An exposed phenylalanine stood out on one helix of the bacterial enterocin A immunity protein, next to a stretch of leucines. This surface was the target site for a 93-residue helical minibinder.

Target sequence: MKWFAGGSERSVKALELIQNLQNSIEGKSEQKEISQLFQRYQSELESNASSVPFILSRMNVELFEVLTKHKINLSSEQLELLKELQKLSQIRYGY

Starting binder: GEEEIERTIDEADGLIDKVPERELIRIFWRLLNAFKKGNEKAKERAKKLLQRIVKRVAKRFGEERTAYIAENVENGSDQNADNAFVLFVALMQ

Modelled complex:
């Protein structure tokens, strides 16, 4: 089955970025809520339950709330990974 | 160069209050790049314009919800500015 052209390739890249983000979090208790958030959205991407931009848009909304609530300061590596992930969302308001 | 950075900042200065909110991500990104590459004067100008963008969106989202973005812009390191951008993109969904 050929599902890796277009949307599947974007889903694979999103999963790769999320896995790298998960790896960057290890052992940081203040980032545990973020790790749990990424795990839930990783499952949605793997199941192909909806489009990648829709899944990532919802993830971005939750991420904003967690980062703001706890004033989490992300590392440069995490910020670069998040910027790449945000490009994949193709959010109507994202450029 | 320095002229290109100043031109970017001048262009943003003229646009922040005129464009639809959906265009503010692009302006924020350009100002972020100018901030990182600029000399001390350009960094201060870019920072003030980033603060204006945050104040504009705070009118819709509320100052409390945008406070952490504003804090990151005020702190003024490249990493804080990057954090502000990621937060801003997430807010503007």
């Amino acid at each position: 089955m050929k599902w890796f052209a277009g949307g599947s390739e974007r889903s694979v890249k999103a999963l790769e970025l999320i896995q790298n983000l998960q790896n960057s979090i290890e052992g940081k208790s203040e980032q545990k809520e973020i790790s749990q958030l990424f795990q839930r959205y990783q499952s949605e991407l793997e199941s192909n339950a909806s489009s990648v931009p829709f899944i990532l848009s919802r993830m971005n909304v939750e991420l904003f709330e967690v980062l703001t609530k706890h004033k989490i300061n992300l590392s440069s590596e995490q910020l670069e990974l998040l910027k790449e992930l945000q490009k994949l969302s193709q959010i109507r308001y994202g450029y | 160069g320095e002229e290109e950075i100043e031109r970017t900042i001048d262009e943003a200065d003229g646009l922040i209050d005129k464009v639809p909110e959906r265009e503010l991500i692009r302006i924020f990104w350009r100002l972020l790049n100018a901030f990182k590459k600029g000399n001390e004067k350009a960094k201060e100008r870019a920072k003030k314009l980033l603060q204006r963008i945050v104040k504009r969106v705070a009118k819709r989202f509320g100052e409390e919800r945008t406070a952490y973005i504003a804090e990151n812009v005020e702190n003024g390191s490249d990493q804080n500015a990057d954090n502000a951008f990621v937060l801003f993109v997430a807010l503007m969904q």

Every structure here was modelled, and every verdict on binding is a prediction from those models rather than a measurement. Each step edited the best binder so far, called the reference, beginning with the starting design.

## Step 1: I25V + A90K

The binder's Ile25, in helix 2, rested against target Tyr95, while Ala90, in helix 5, lay against target Asn60 and Phe64. The variant scored far below the reference. It docked differently, with Val25 on target Val61 and Lys90 touching target Gln90 and hydrogen bonding to the backbone of Gln86. A charged side chain may have fitted poorly beside the phenylalanine, though either edit could have moved the binder.

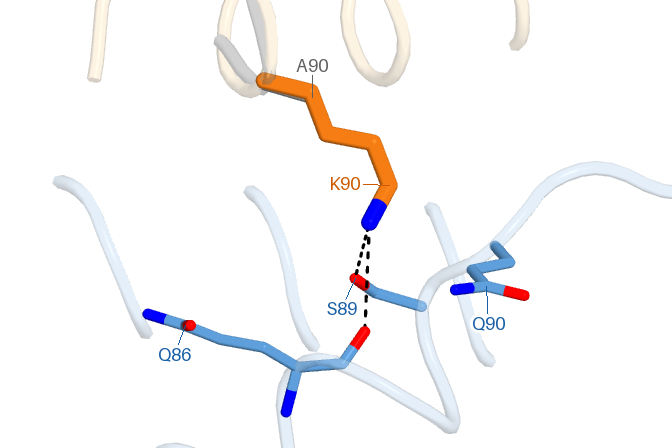
A90K near target Gln86, Ser89 and Gln90, with the old binder laid onto the new pose, the old side chain gray, the new one orange and target residues blue. Throughout, dashed lines are the polar contacts of just the one model drawn; only those that persist from model to model count as bonds in the text.

## Step 2: Y68W + Q93Y

Tyr68, in binder helix 4, contacted target Leu67, Thr68, Lys71 and Ile72, hydrogen bonding to the backbone of the last two. The binder's terminal Gln93 bonded to target Ser57 and touched Asn60. Predicted binding was reduced. Trp68 met target Thr68, Lys71 and Asn73 without those backbone bonds, Tyr93 reached target Ser57, Ser89 and Ile91, and binder Ile69 left target Phe64. The hydrogen bonds lost at position 68 were a plausible cost.

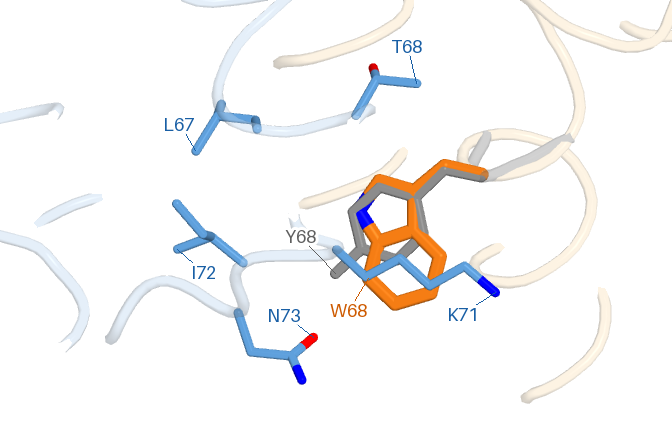
Y68W beside target Leu67, Thr68, Lys71, Ile72 and Asn73.

## Step 3: R65Q + F85W

Arg65, in binder helix 4, formed a salt bridge with target Glu65, and Phe85, in helix 5, leaned on target Lys83. This pair ranked far lower. No reliable complex emerged, so the lost charge and the larger ring both remained suspects.

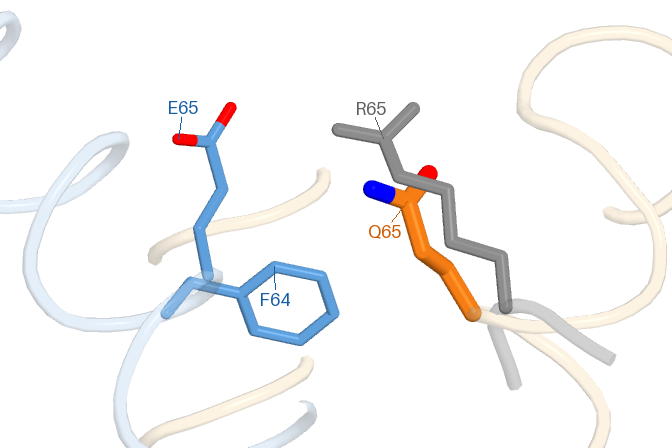
R65Q with target Phe64 and Glu65.

## Step 4: R26Y + V86R

Binder Arg26, in helix 2, only grazed target Tyr95. Val86, in helix 5, sat on target Leu79 and Leu82 and made a backbone hydrogen bond to target Gln86. Predicted binding was greatly reduced, and the binder's placement became uncertain. Pushing a long, charged arginine against two leucines was probably unfavorable.

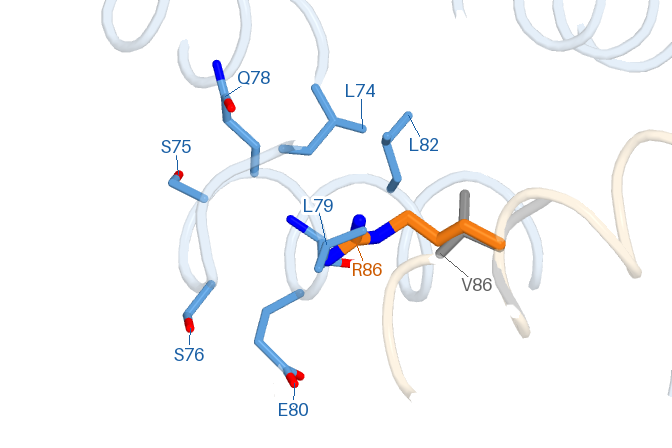
V86R laid onto the earlier design's pose, near target Leu74, Leu79, Glu80 and Leu82.

## Step 5: K36E + D82N

The binder's Lys36, in helix 2, sat near the like charge of target Lys83. Asp82, in helix 5, formed a salt bridge with that lysine but also lay close to target Glu80. The result scored far below the reference. Glu36 hardly reached target Lys83, while Asn82 hydrogen bonded to it and touched Leu79. The salt bridge may have been worth more than relief from the two repulsions.

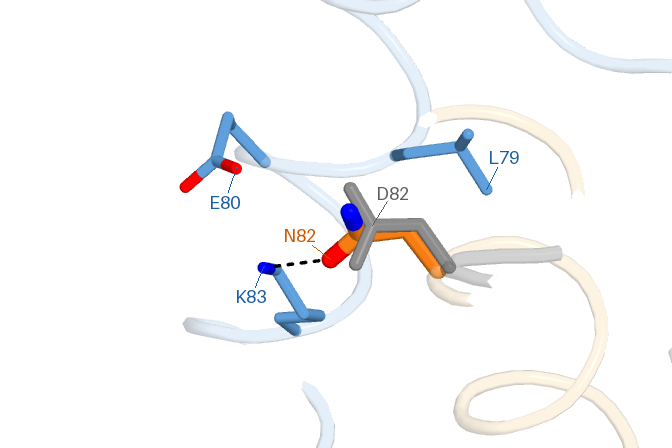
D82N among target Leu79, Glu80 and Lys83.

## Step 6: K36E + Q93S

The same charge reversal near target Lys83 came with a shortening of binder Gln93, which had contacted target Ser57 and Asn60. This variant ranked lower. Glu36 found no lasting partner, and Ser93 hydrogen bonded to target Asn60 instead of Ser57. The drop was smaller than in step 5, consistent with a role for binder Asp82, although K36E was never tested alone.

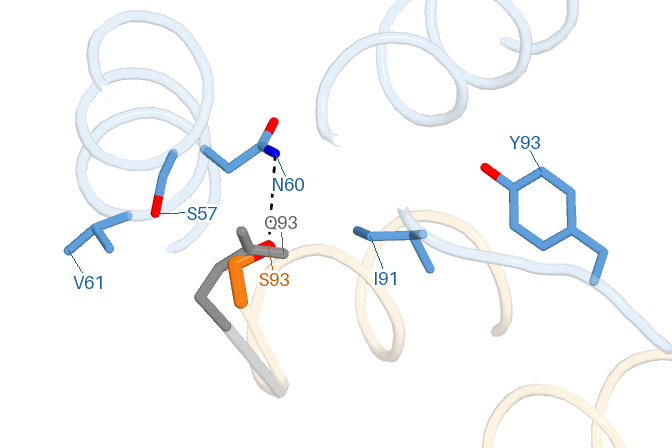
Q93S with target Ser57, Asn60, Val61, Ile91 and Tyr93.

## Step 7: E71D + L87W

Binder Glu71, in helix 4, paired with target Lys71, and Leu87, in helix 5, nestled against target Phe64 and Leu67. The edits sharply reduced predicted binding and left no trustworthy pose. Tryptophan may have been too large for the leucine's space, and the shorter acid may have struggled to reach its partner.

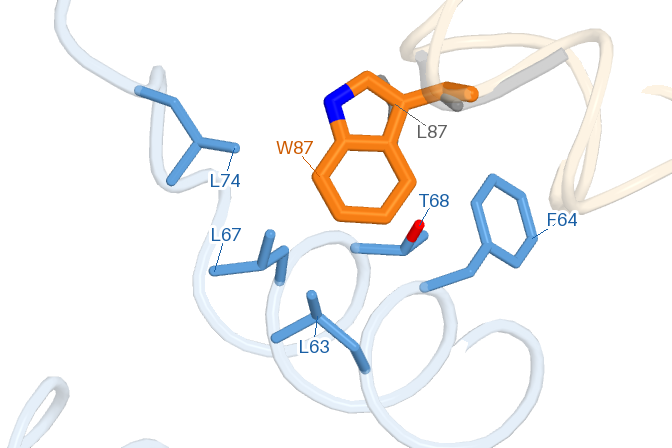
L87W beside target Leu63, Phe64, Leu67, Thr68 and Leu74.

## Step 8: I25P + Y68G

These edits replaced binder Ile25, on target Tyr95, and binder Tyr68, with its packing and its bonds to the backbone of target Lys71 and Ile72. The design ranked far lower and could not be placed with confidence. Proline and glycine both tend to destabilize helices, so the fold may have suffered along with the contacts.

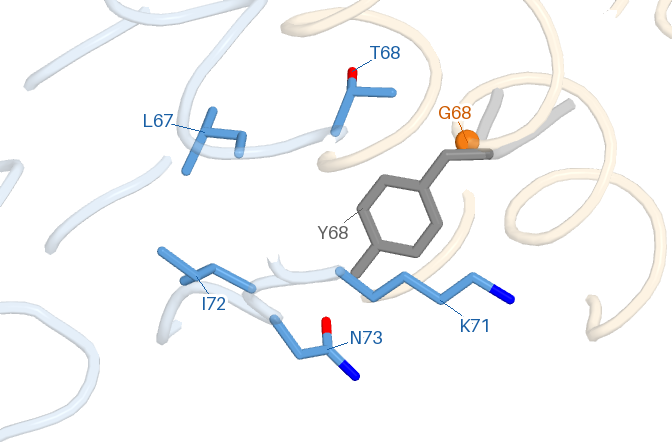
Y68G laid onto the earlier design's pose, near target Leu67, Thr68, Lys71, Ile72 and Asn73.

## Step 9: R65K + Y68H

Both edits fell in binder helix 4, where Arg65 paired with target Glu65 and Tyr68 held the target loop at Lys71 and Ile72. The variant scored above the reference and replaced it, carrying both edits forward.

Lys65 gave up the salt bridge and lay against target Phe64. His68 still touched target Thr68 and Lys71, kept the bond to the Ile72 backbone and added one to Asn73. Binder Asn72 and Asn83 also engaged target Asn73, and binder Trp29 reached target Tyr93. Meanwhile, binder Ile69 lost its packing with target Phe64, as did Ala90 with target Asn60. A compact polar ring probably let the binder settle against the loop, though the two edits were not separated.

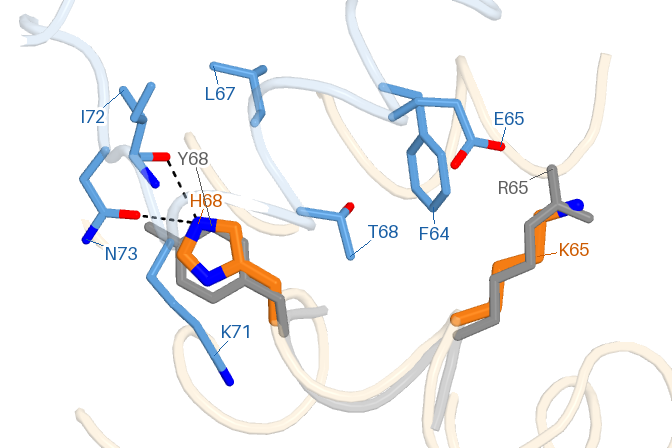
R65K + Y68H with target Phe64, Glu65, Thr68, Lys71, Ile72 and Asn73.

## Step 10: E64F + I69T

In helix 4 of the new reference, Glu64 only brushed target Thr68, and Ile69 scarcely met target Phe64. Predicted binding was strongly reduced, with no dependable model of the complex. Such faint contacts did not explain the loss, and the binder's own packing may have been disturbed.

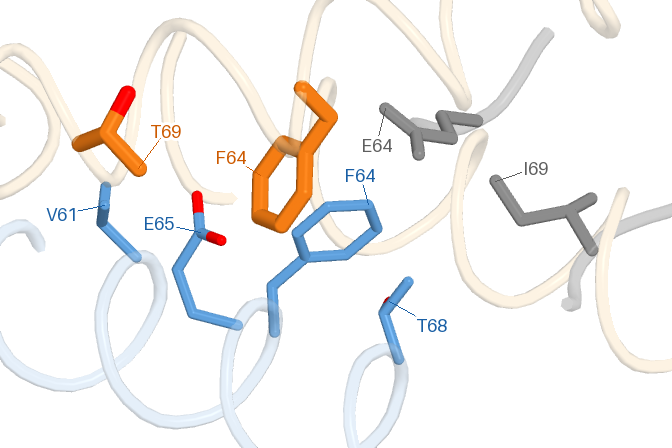
E64F + I69T laid onto the earlier design's pose, near target Val61, Phe64, Glu65 and Thr68.

## Step 11: W29L + H68L

Binder Trp29, in helix 2, lay on target Tyr93, while His68 hydrogen bonded to target Ile72 and Asn73. The double leucine variant scored far below the reference, and its docking was unresolved. Leucine cannot make side-chain hydrogen bonds and offers less surface than tryptophan, so both edits could have contributed.

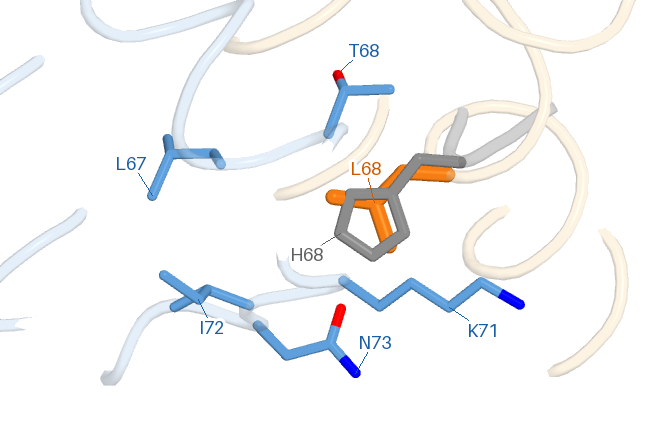
H68L beside target Leu67, Thr68, Lys71, Ile72 and Asn73.

## Step 12: V86I + A90L

Along binder helix 5, Val86 contacted target Leu79, Leu82, Lys83 and Gln86, and Ala90 touched only target Phe64. Predicted binding was improved, and the variant became the reference, adding both edits to those from step 9.

Ile86 kept the packing with target Leu79, Leu82 and Lys83, though not the backbone bond to Gln86. Leu90 spread across target Asn60, Leu63 and Phe64. Together, the larger aliphatic side chains probably filled this mostly nonpolar surface more completely without crowding it.

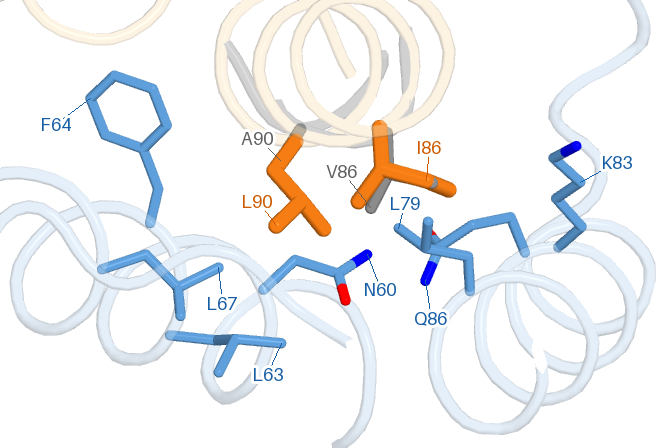
V86I + A90L with target Asn60, Leu63, Phe64, Leu79, Lys83 and Gln86.

## Step 13: V89H + L91S

Also in binder helix 5, Val89 rested on target Gln86 and Ile91, and Leu91 on target Phe64. The pair ranked lower. His89 added a hydrogen bond to target Gln86 and a contact with Tyr93, and Ser91 still touched target Phe64. However, binder Lys65, Ile86 and Gln93 lost interactions with target Phe64, Lys83 and Ser57, respectively. Those losses may have outweighed the gains.

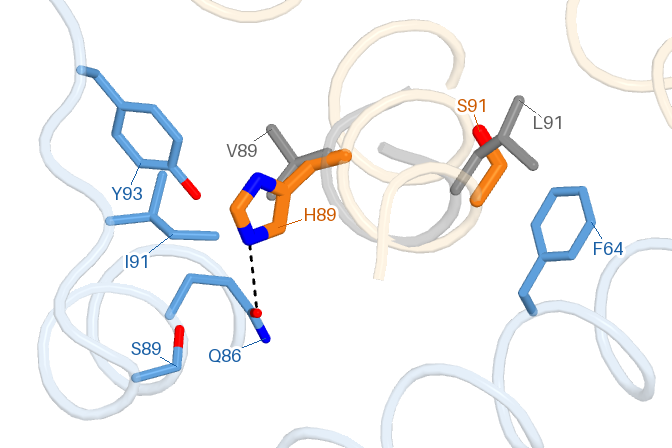
V89H + L91S near target Phe64, Gln86, Ser89, Ile91 and Tyr93.

## Step 14: K65R + L91K

Binder Lys65 and Leu91 both lay against target Phe64. Predicted binding was essentially unchanged, and the reference was kept. Arg65 regained the salt bridge to target Glu65, Lys91 stayed on target Phe64, and binder Ile25 picked up target Ile91. Lysine's hydrocarbon stem may have stood in for leucine, or a gain and a loss may have cancelled.

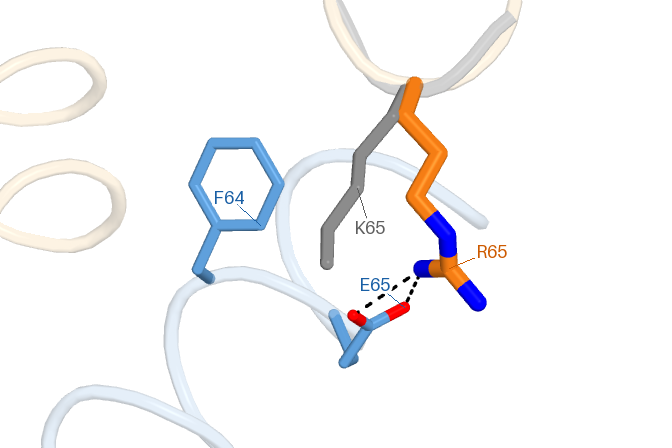
K65R beside target Phe64 and Glu65.

## Step 15: E71Q + Q93I

By now binder Glu71 made only glancing contact with target Lys71. Gln93 touched target Ser57, Asn60 and Ile91 and bonded to the Ser57 backbone. The variant scored below the reference. Gln71 had no stable partner, Ile93 kept only target Asn60 and Ile91, and the salt bridge from binder Asp82 to target Lys83 disappeared. The lost polar links were a likely cause.

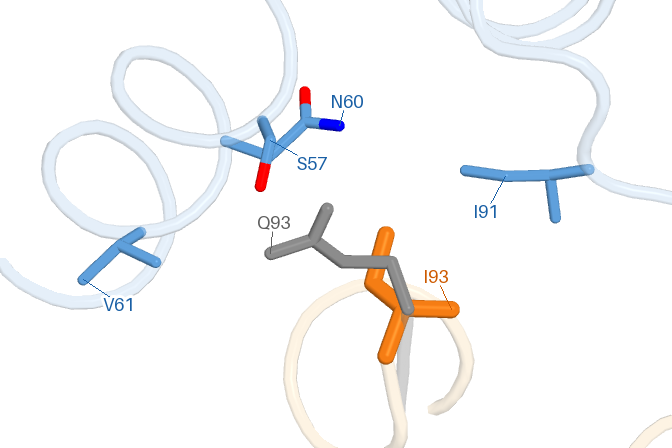
Q93I with target Ser57, Asn60, Val61 and Ile91.

## Step 16: D82L + L90Y

Binder Asp82 supplied the salt bridge to target Lys83, and Leu90 covered target Asn60, Leu63 and Phe64. This design ranked far lower. Leu82 touched target Leu79 instead, and Tyr90 kept the leucine's partners and added target Gln86. Binder Lys65 came off target Phe64, and Ile86 off target Leu82. The bulky ring may have displaced its neighbors, compounding the missing charge pair.

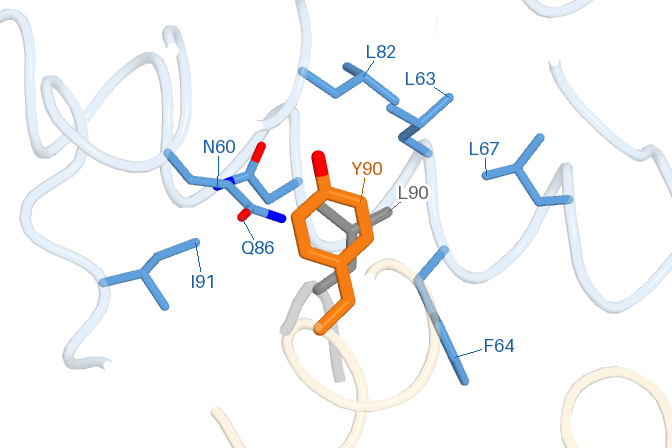
L90Y among target Asn60, Leu63, Phe64, Leu82 and Gln86.

## Step 17: Q79Y + L90Q

Gln79, in binder helix 5, hydrogen bonded to the backbone of target Leu74, while Leu90 occupied the patch around target Phe64. Predicted binding was greatly reduced, and no convincing pose was found. Losing the glutamine's bond and placing an amide on a nonpolar patch were both plausible causes.

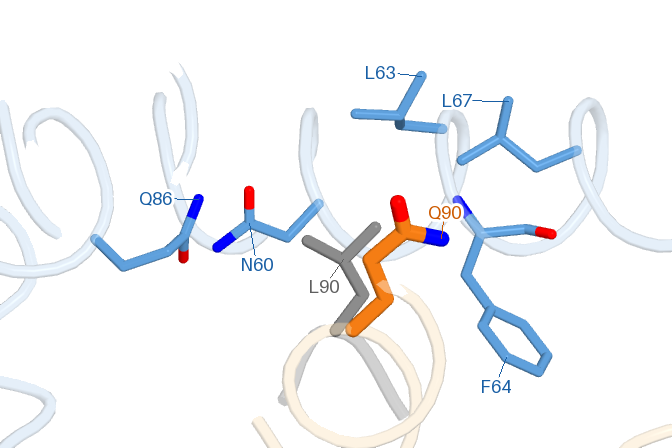
L90Q laid onto the earlier design's pose, near target Asn60, Leu63, Phe64, Leu67 and Gln86.

## What the predictions favored

The best design came from step 12. It carried R65K + Y68H + V86I + A90L, ranked far higher than the start and had a confidently predicted interface.

Final binder: GEEEIERTIDEADGLIDKVPERELIRIFWRLLNAFKKGNEKAKERAKKLLQRIVKRVAKRFGEEKTAHIAENVENGSDQNADNAFILFVLLMQ

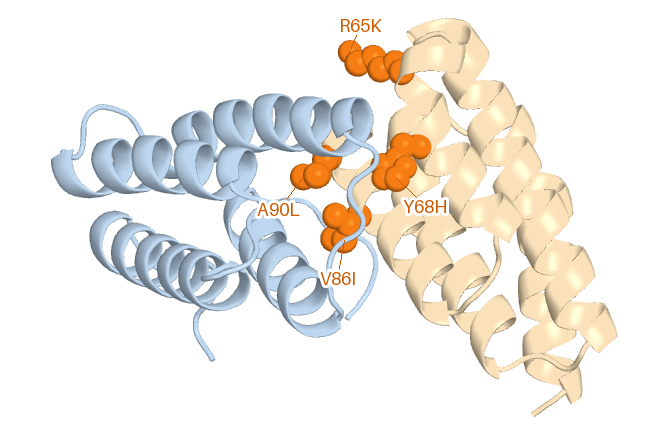
The whole final complex, with the target pale blue, the binder pale orange and side chains that differ from the start as orange spheres.

Because the edits came in pairs, preferences at single positions remained inferences. At the center, the predictions favored medium-sized aliphatic side chains on binder helix 5: Ile86 on target Leu79 and Leu82, Leu87 on target Phe64 and Leu67, and Leu90 on target Leu63 and Phe64.

Around that core, they favored polar groups with specific partners. Binder His68 bonded to target Ile72 and Asn73, Asp82 paired with target Lys83, and Gln79 and Gln93 reached the target backbone at Leu74 and Ser57. Binder positions 65 and 91 looked more flexible, since arginine and lysine there scored about level with lysine and leucine.

The predictions argued against charged, polar or large aromatic replacements in the core at binder positions 86, 87 and 90, against helix breakers, and against giving up the surrounding hydrogen bonds or the salt bridge to target Lys83.